Student: The target is a SapC family protein from Sphingomonadaceae: MAAPVLLNNIDHRDLRVAIGHHARFGDAINQTRVFPSEFEELQREYAILLRRDEGGVLYATILLGLDPDENLFLTGDRWEARYIPATRARGPFSIGHDATGEPMVFVDPEHPRLTAEGFPVFREHGGNAPLLDHVSAMLQRIYEGVQTERAMYDAWAALDLLTPAVLQLDLDEGRRYNVPDCLTIDTARLAALEAGALGDLHAQDYLRPAFWMASSLGNLRHLIDRKLSRDAHG

The starting binder is this nanobody: ELQLVESGGGLVQAGGSLTVSCAASGFTFSRYPMHWSRQAPGKERELVATISRGGSTKYADTVKGRFTISRDNAKNTLYLQMNSLKPEDTAMYYCAYSDSLKPLIYWWGQGTQVTVSG

Computed backbone of the complex, before any changes:
């Protein structure tokens, strides 16, 4: 497996990248990691949940499907949503660090999106092509989110705002999906917070994302509807 | 057309000095931080020196005290003065600019070869 390499205008002058979303690009996944910097967009269309990794560290994810390798937002080459999570929208690009620790853009040289029929990454006469500007914006969201997510989730946990999400999704006759090991915001505890605690969360901009996460659970019905519609059409 | 053209490389004996320069065009030079990086055969590219829009400088530990980055905004030219050169300074030296948005994307020149014999 080739490691990602530093993106640069010399080695990658003629690099082209396919747009669109499909299983061949790795988009057939039933969840993906997301970050606080994108919660506002995500909460309109996706259910945002917290989980703990094997080390007990909290991270946010959205549900894209109910079965393994299922993404209910994919149709053909399109991701049918207004907002595509940054971990998918970044395509073959990632954040790496040089020897001084400076965050830089890297590219996976074996990524399936790298194709001669794709769109240019660099302009013919210098500078970034529009595709790279979009990718840079998505990577900025990831960078900013990684910088803040630990403190925010820990602040929520310290105020006892996290509760198990009991996700039993009834589809149709006899089909029930359980989504285990998820956490969400306890809205009763959020509503009961003392004014000082609310002020502290607001001052750090940790309050709005808590409401966005809690409200986002309404999107589970949309996910169920996508699943039923897909099953009816084959 | 955006261009960064390095010049001034060559062969120099250990302990010697050399200045490389970079002529920039196709963008507003004074609005961006500018950088020198280098790549020795078989090694990863290394950021050597950075100069901000306002003239503040940073250096890799391997070159501190020996190298000086400077810029002339009127001539759209970036300089790297290299003193007390060592054989391990042998590399292709690249001029680069970036914006300040992280993660950084650099636009590099084609480079100029510096060879330190010794």
């Amino acid at each position: 497996m080739a490691a990602p390499v530093l993106l640069n205008n010399i080695d990658h002058r003629d690099l082209r990248v396919a747009i669109g979303h499909h299983a061949r690009f790795g988009d057939a996944i039933n969840q993906t990691r997301v970050f606080p910097s994108e919660f506002e967009e995500l909460q309109r269309e996706y259910a945002i949940l917290l989980r703990r990794d094997e080390g007990g560290v909290l991270y946010a994810t959205i549900l894209l499907g109910l079965d393994p390798d299922e993404n209910l937002f994919l149709t053909g080459d399109r991701w049918e949503a207004r907002y595509i999570p940054a971990t998918r929208a970044r395509g073959p690009f990632s954040i790496g660090h040089d020897a001084t620790g400076e965050p830089m853009v890297f590219v996976d040289p074996e990524h399936p999106r790298l194709t001669a029929e794709g769109f240019p990454v660099f302009r013919e006469h210098g500078g970034n092509a529009p595709l790279l500007d979009h990718v840079s914006a998505m990577l900025q969201r990831i960078y900013e989110g990684v910088q803040t997510e630990r403190a925010m989730y820990d602040a929520w946990a310290a105020l006892d705002l996290l509760t198990p999400a009991v996700l039993q999704l009834d589809l149709d006759e006899g089909r029930r999906y359980n989504v285990p090991d998820c956490l969400t915001i306890d809205t009763a505890r959020l509503a009961a917070l003392e004014a000082g605690a609310l002020g502290d969360l607001h001052a750090q901009d940790y309050l709005r994302p808590a409401f966005w996460m809690a409200s986002s659970l309404g999107n589970l019905r949309h996910l169920i509807d996508r699943k039923l519609s897909r099953d009816a059409h084959g | 057309e955006l261009q960064l053209v390095e010049s001034g490389g060559g062969l120099v004996q250990a302990g010697g000095s050399l200045t490389v320069s970079c002529a920039a065009s196709g963008f507003t030079f004074s609005r961006y931080p500018m950088h020198w990086s280098r790549q020795a055969p078989g090694k990863e590219r290394e950021l050597v020196a950075t100069i901000s829009r306002g003239g503040s400088t940073k250096y890799a530990d391997t070159v501190k005290g020996r190298f000086t980055i400077s810029r002339d905004n009127a001539k759209n030219t970036l300089y790297l003065q290299m003193n007390s050169l060592k054989p391990e300074d042998t590399a292709m030296y690249y001029c680069a600019y970036s914006d300040s948005l992280k993660p950084l994307i650099y636009w590099w020149g084609q480079g100029t070869q510096v060879t330190v014999s010794g």

Where do they meet?

Tutor: Mostly along the binder's CDR3 loop. With each chain numbered sequentially, rather than by an antibody scheme, binder Pro103 sits among target Ile95, Pro103, Met104, Val105 and Leu139. Binder Leu104 pairs its backbone with a target strand, binder Ile105 touches target Val105 and Leu132, and binder Trp107 lies against target Asn9, Phe122, Gly126 and Gly127. All structures and binding effects here are inferred by computation, not observed.

Student: Could leucine 101 to lysine, with isoleucine 105 to leucine, give the binder a tighter hold?

Tutor: Yes, a far tighter predicted hold, making this design the baseline. Binder Lys101 gives up target Gln140, while binder Leu105 keeps target Val105 and Leu132 and adds Ser136. The pose shifts, bringing framework Arg45 and Leu47 into hydrogen bonds with target Ala99 and Asp98. Leucine's shape may fit better, but neither edit can take sole credit.

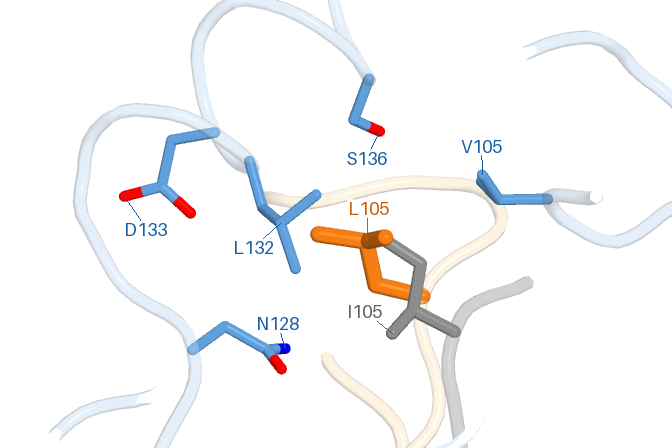
Isoleucine 105 to leucine near target Val105, Leu132 and Ser136, with the old side chain gray, the new one orange and target residues blue. The close-ups each come from a single predicted structure, whose polar contacts are dashed; the text follows the consensus of the predictions, so the two can differ.

Student: Is it a worse binder after leucine 104 to isoleucine and leucine 105 to valine?

Tutor: Yes, it is predicted to bind worse. Binder Ile104 pairs with the target strand but loses leucine's packing against target Ile95 and Leu139. The shorter valine no longer reaches target Leu132 or Ser136, so thinner hydrophobic contact is a plausible cause.

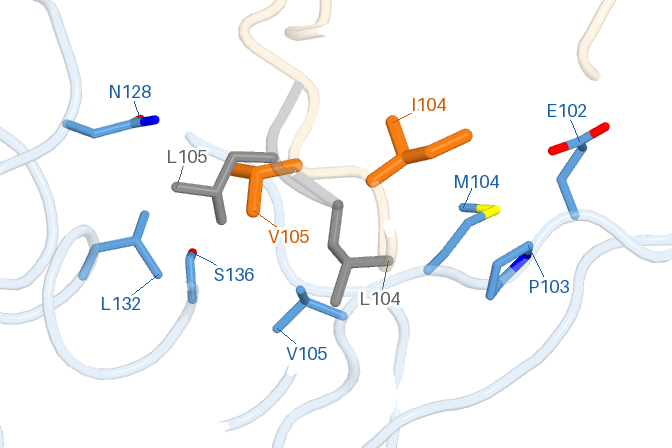
Leucine 104 to isoleucine and leucine 105 to valine, beside target Glu102, Val105 and Leu132.

Student: Would proline 103 to glutamate and leucine 105 to alanine leave it binding any differently?

Tutor: Yes, far more weakly in the prediction. The proline's contacts with target Ser136 and Gln140 go, and glutamate only grazes target Pro103. Alanine keeps target Leu132 but loses Val105 and Ser136. Binder Asp99 also ends up near target Asp133, where like charges may repel.

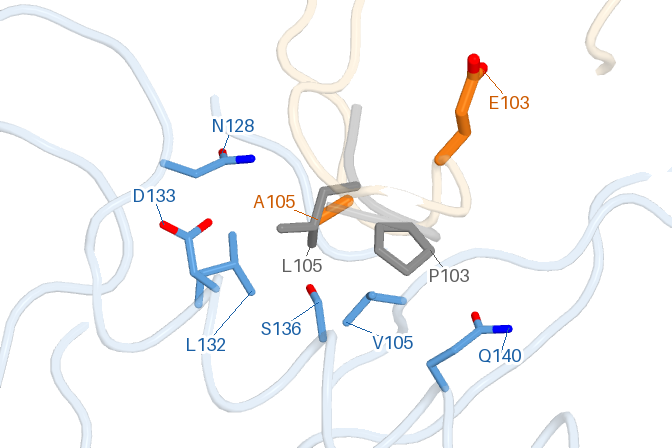
Proline 103 to glutamate and leucine 105 to alanine, with target Leu132, Ser136 and Gln140.

Student: What happens with tyrosine 106 to histidine and tryptophan 107 to glutamine?

Tutor: Predicted binding gets much weaker. In the baseline, the tyrosine rests on target Met104 and the tryptophan covers the target loops around Phe122. Smaller, more polar side chains may not replace those surfaces, though no reliable pose emerges to show it.

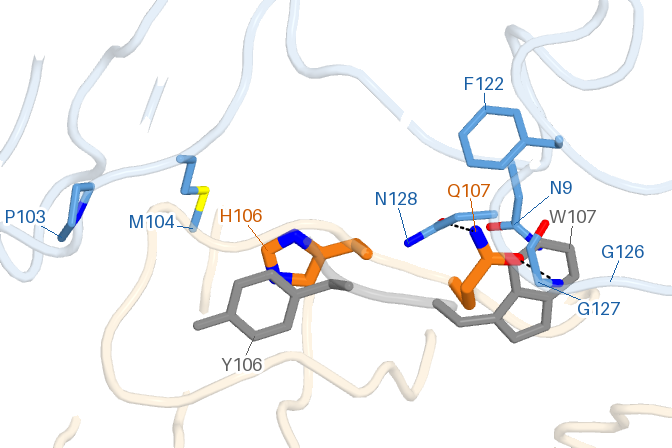
Tyrosine 106 to histidine and tryptophan 107 to glutamine, with target Asn9, Met104 and Phe122.

Student: Could leucine 104 to aspartate and tryptophan 107 to tyrosine tighten the hold?

Tutor: No, the modelled hold is looser. Aspartate loses leucine's contacts with target Ile95 and Leu139 and puts a negative charge near target Glu102. Tyrosine keeps tryptophan's neighbors and hydrogen-bonds to the backbone of target Gly127, which makes aspartate the likelier problem.

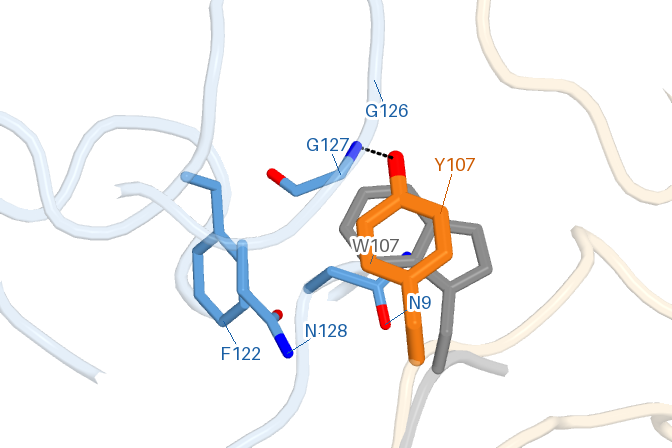
Tryptophan 107 to tyrosine among target Asn9, Phe122, Gly126 and Gly127.

Student: Is binding worse than the baseline's after lysine 102 to leucine and leucine 105 to isoleucine?

Tutor: Yes, it is expected to be far worse. Binder position 102 trades a salt bridge with target Asp133 for packing against target Pro103 and Tyr143, and isoleucine misses target Ser136. The binder also shifts, separating its Arg45 from target Leu6 and Ala99.

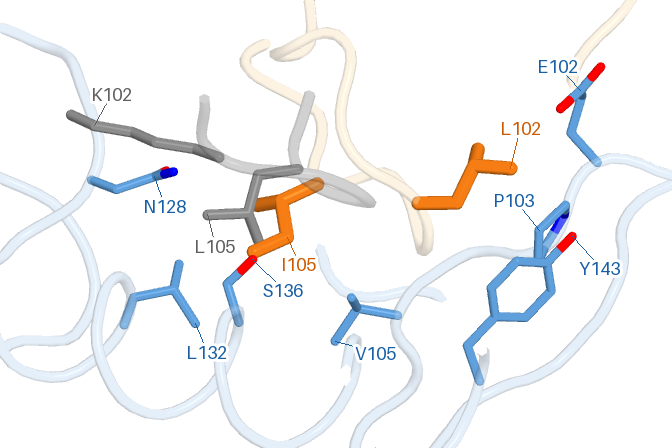
Lysine 102 to leucine and leucine 105 to isoleucine, near target Pro103, Leu132 and Tyr143.

Student: Would leucine 105 to valine and tyrosine 106 to phenylalanine make any difference?

Tutor: Yes, computed binding is weaker. Phenylalanine keeps target Met104 and adds Leu6, but valine falls short of target Ser136. The pose moves, and binder Arg45 again loses its backbone bond with target Ala99.

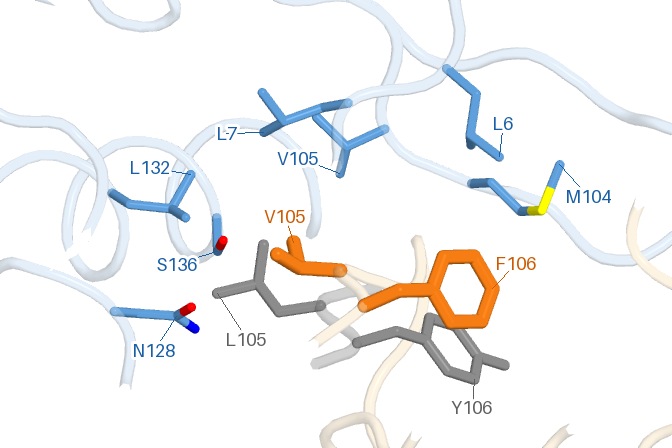
Leucine 105 to valine and tyrosine 106 to phenylalanine, beside target Leu6, Met104 and Leu132.

Student: What happens to binding with tyrosine 106 to tryptophan and tryptophan 107 to leucine?

Tutor: It is predicted to weaken. Binder Trp106 touches target Glu102 as well as Met104, while binder Leu107 exchanges target Gly126 for Asn128. Binder Leu105 also loses target Val105. Glycines leave their backbone exposed, and a flat ring may cover it better than a branched chain does.

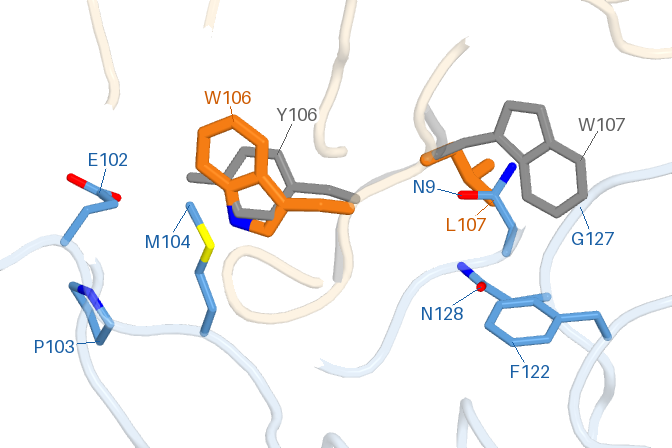
Tyrosine 106 to tryptophan and tryptophan 107 to leucine, near target Glu102, Met104 and Phe122.

Student: Could proline 103 to isoleucine and leucine 104 to proline give a firmer grip?

Tutor: Yes, the predicted grip is firmer, and this becomes the baseline. Where the old proline meets target Ser136 and Gln140, isoleucine settles among target Ile95, Pro103, Met104, Leu139 and Tyr143. Binder Pro104 only brushes the target, so position 103 seems to take over the leucine's hydrophobic role. The pair gains despite losing binder Lys102's salt bridge with target Asp133.

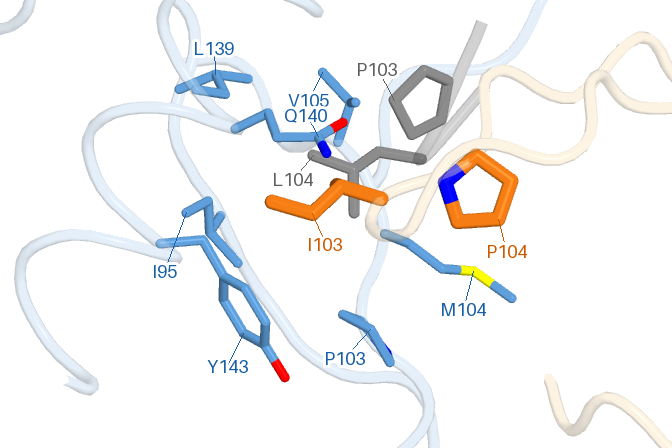
Proline 103 to isoleucine and leucine 104 to proline, with target Ile95, Leu139 and Tyr143.

Student: Is it a poorer binder after aspartate 99 to threonine and proline 104 to leucine?

Tutor: Yes, far poorer by prediction. Binder position 99 goes from no stable contact to grazing target Asn128. Leucine engages the target strand more than proline does, yet framework Arg45 and Glu46 lose target Ala99. The edited residues' own contacts don't explain the drop.

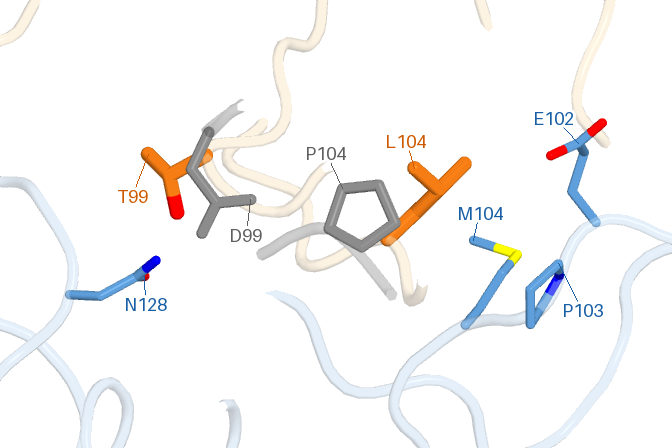
Aspartate 99 to threonine and proline 104 to leucine, near target Glu102, Met104 and Asn128.

Student: Would it bind differently with isoleucine 103 to tyrosine and leucine 105 to glutamine?

Tutor: Yes, it is expected to bind far more weakly. Both edits bring polar groups to largely hydrophobic surroundings, around target Ile95 and Leu139 for the first and target Val105 and Leu132 for the second. Burying those groups may be costly, but the pose is too uncertain to tell.

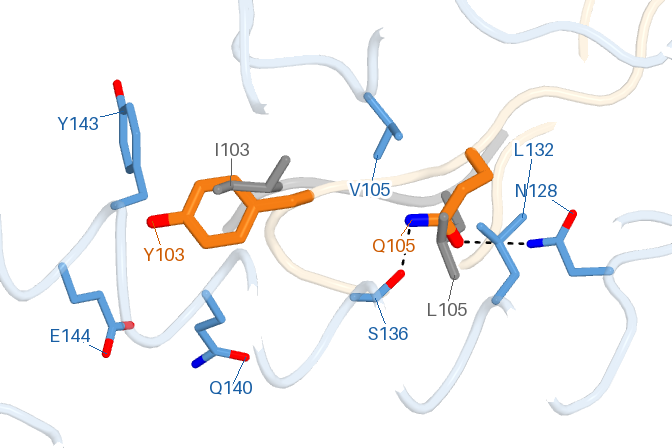
Isoleucine 103 to tyrosine and leucine 105 to glutamine, with target Val105, Leu132 and Tyr143.

Student: What if we go with lysine 102 to alanine and leucine 105 to valine?

Tutor: Modelled binding gets much weaker. In this baseline the lysine forms a salt bridge with target Glu144, which alanine, resting on target Gln140, cannot make. Valine picks up target Asn128 but once more misses Ser136, and some framework contacts go too.

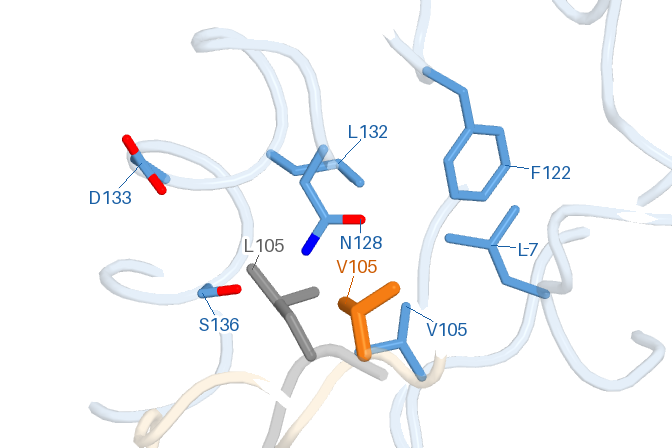
Leucine 105 to valine among target Val105, Asn128, Leu132 and Ser136.

Student: Could tyrosine 106 to methionine and tryptophan 107 to tyrosine strengthen the hold?

Tutor: No, the predicted hold stays similar, so the baseline stands. Methionine only skims target Met104, where the old ring rests, while binder Tyr107 keeps tryptophan's contacts and bonds to the backbone of target Gly127. A loss and a gain may cancel, or both edits may be neutral.

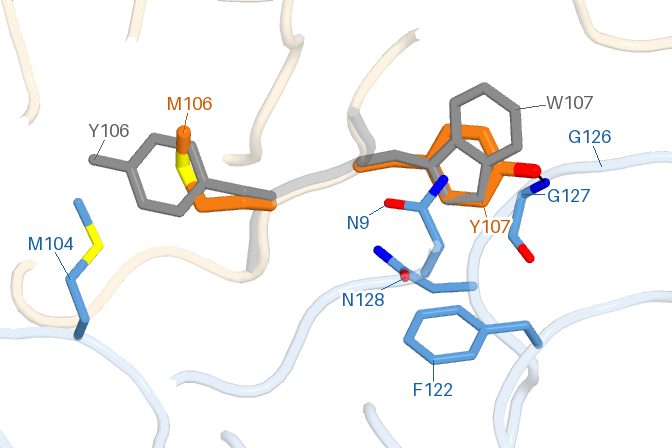
Tyrosine 106 to methionine and tryptophan 107 to tyrosine, beside target Met104, Phe122 and Gly127.

Student: Is the binder worse after isoleucine 103 to phenylalanine and tryptophan 107 to tyrosine?

Tutor: No, it is predicted to bind better, and both edits enter the baseline. Phenylalanine keeps isoleucine's partners and adds target Val105, Ser136 and Gln140, with its backbone hydrogen-bonding to that serine and glutamine. Tyrosine again bonds to target Gly127. The phenyl ring plausibly fills the space between the target's strand and helix more fully, although its effect isn't isolated.

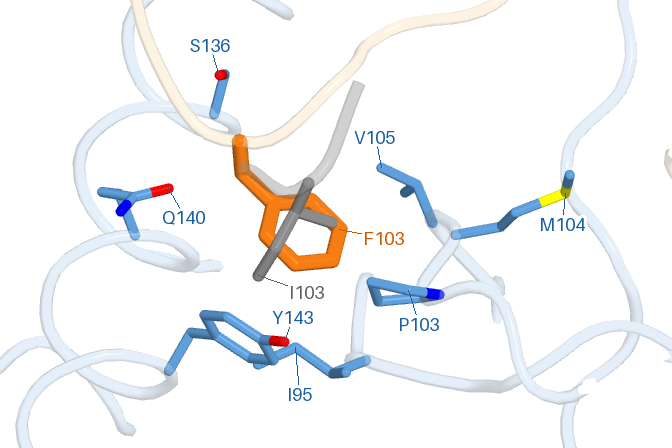
Isoleucine 103 to phenylalanine among target Ile95, Val105, Ser136, Gln140 and Tyr143.

Student: Would proline 104 to tryptophan and tyrosine 107 to leucine alter binding?

Tutor: Yes, computed binding is far weaker, with no dependable pose. Leucine cannot make tyrosine's side-chain hydrogen bond to target Gly127. Tryptophan replaces a compact, rigid residue that only brushes the target, and might crowd or reshape the binder's loop.

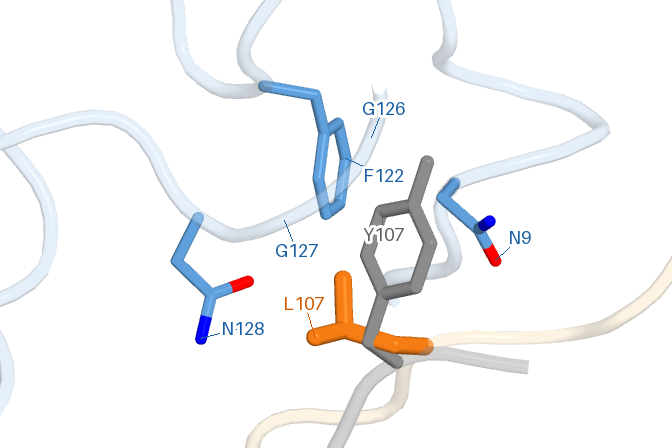
Tyrosine 107 to leucine, with target Asn9, Phe122 and Gly127.

Student: What happens with tyrosine 106 to arginine and tyrosine 107 to phenylalanine?

Tutor: Predicted binding falls sharply. Arginine still touches target Met104, and phenylalanine keeps the loop contacts but lacks the hydroxyl that bonds to target Gly127. Binder Arg45 also loses its bond with target Ala99. Those losses, or a charge beside methionine, may contribute, but the contacts hardly explain so large a fall.

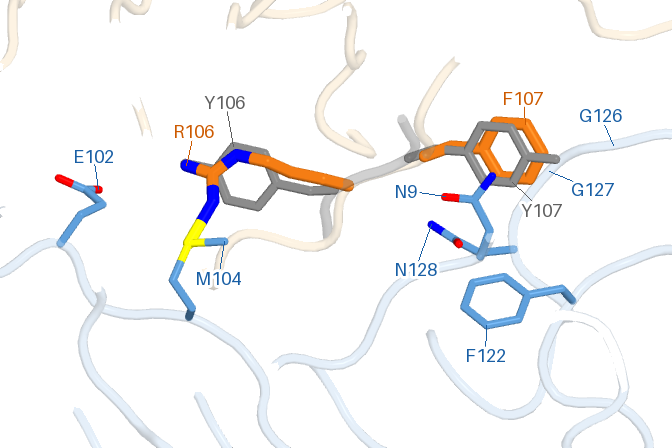
Tyrosine 106 to arginine and tyrosine 107 to phenylalanine, near target Met104, Phe122 and Gly127.

Student: Could tyrosine 97 to arginine and tyrosine 107 to arginine give a tighter hold?

Tutor: No, the expected hold is far looser. Binder Tyr97 only grazes target Gly127 and Asn128, whereas binder Tyr107 lies against that same loop. Flexible, positive side chains probably suit this uncharged patch poorly, though there is no trustworthy pose to inspect.

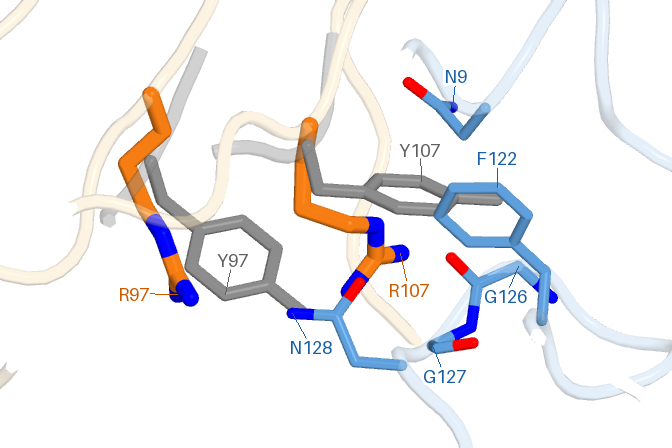
Tyrosine 97 to arginine and tyrosine 107 to arginine, with target Phe122, Gly127 and Asn128.

Student: Which design comes out best overall?

Tutor: The one carrying Lys101, Phe103, Pro104, Leu105 and Tyr107. Its interface is confidently modelled, and it is predicted to bind far better than the start. Its sequence is: ELQLVESGGGLVQAGGSLTVSCAASGFTFSRYPMHWSRQAPGKERELVATISRGGSTKYADTVKGRFTISRDNAKNTLYLQMNSLKPEDTAMYYCAYSDSKKFPLYYWGQGTQVTVSG

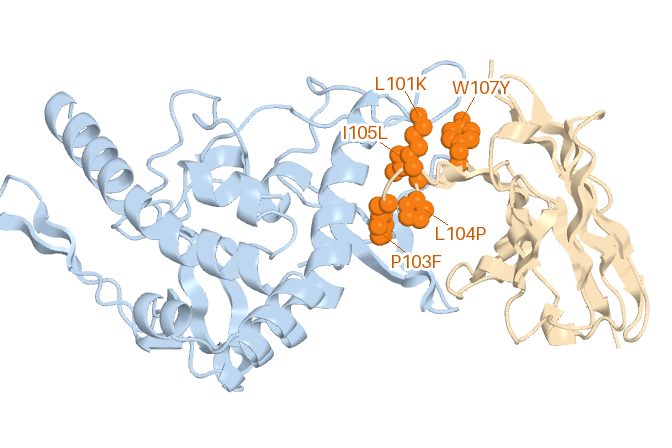
The whole final complex, with the target pale blue, the binder pale orange and side chains that differ from the start as orange spheres.

Student: So what does this target want from a binder?

Tutor: The predictions favor an interface carried by binder positions 103, 105 and 107, though paired edits make each preference an inference. At 103 they favor a large nonpolar side chain, especially phenylalanine, between target Ile95, Leu139 and Tyr143, with proline following it. At 105 they favor leucine, reaching target Leu132 and Ser136; every design that replaces it fares worse. At 107 they favor tyrosine or tryptophan over target Phe122, Gly126 and Gly127, with tyrosine adding a hydrogen bond.

Around that core, the best design keeps binder Lys102 by the target helix, binder Tyr106 on target Met104, binder Trp108 by target Asn9, and framework Arg45 paired with target Ala99. The predictions argue against small or polar residues at binder 105, acids at 103 or 104, nonaromatic residues at 107, and edits that pull the framework away from the target.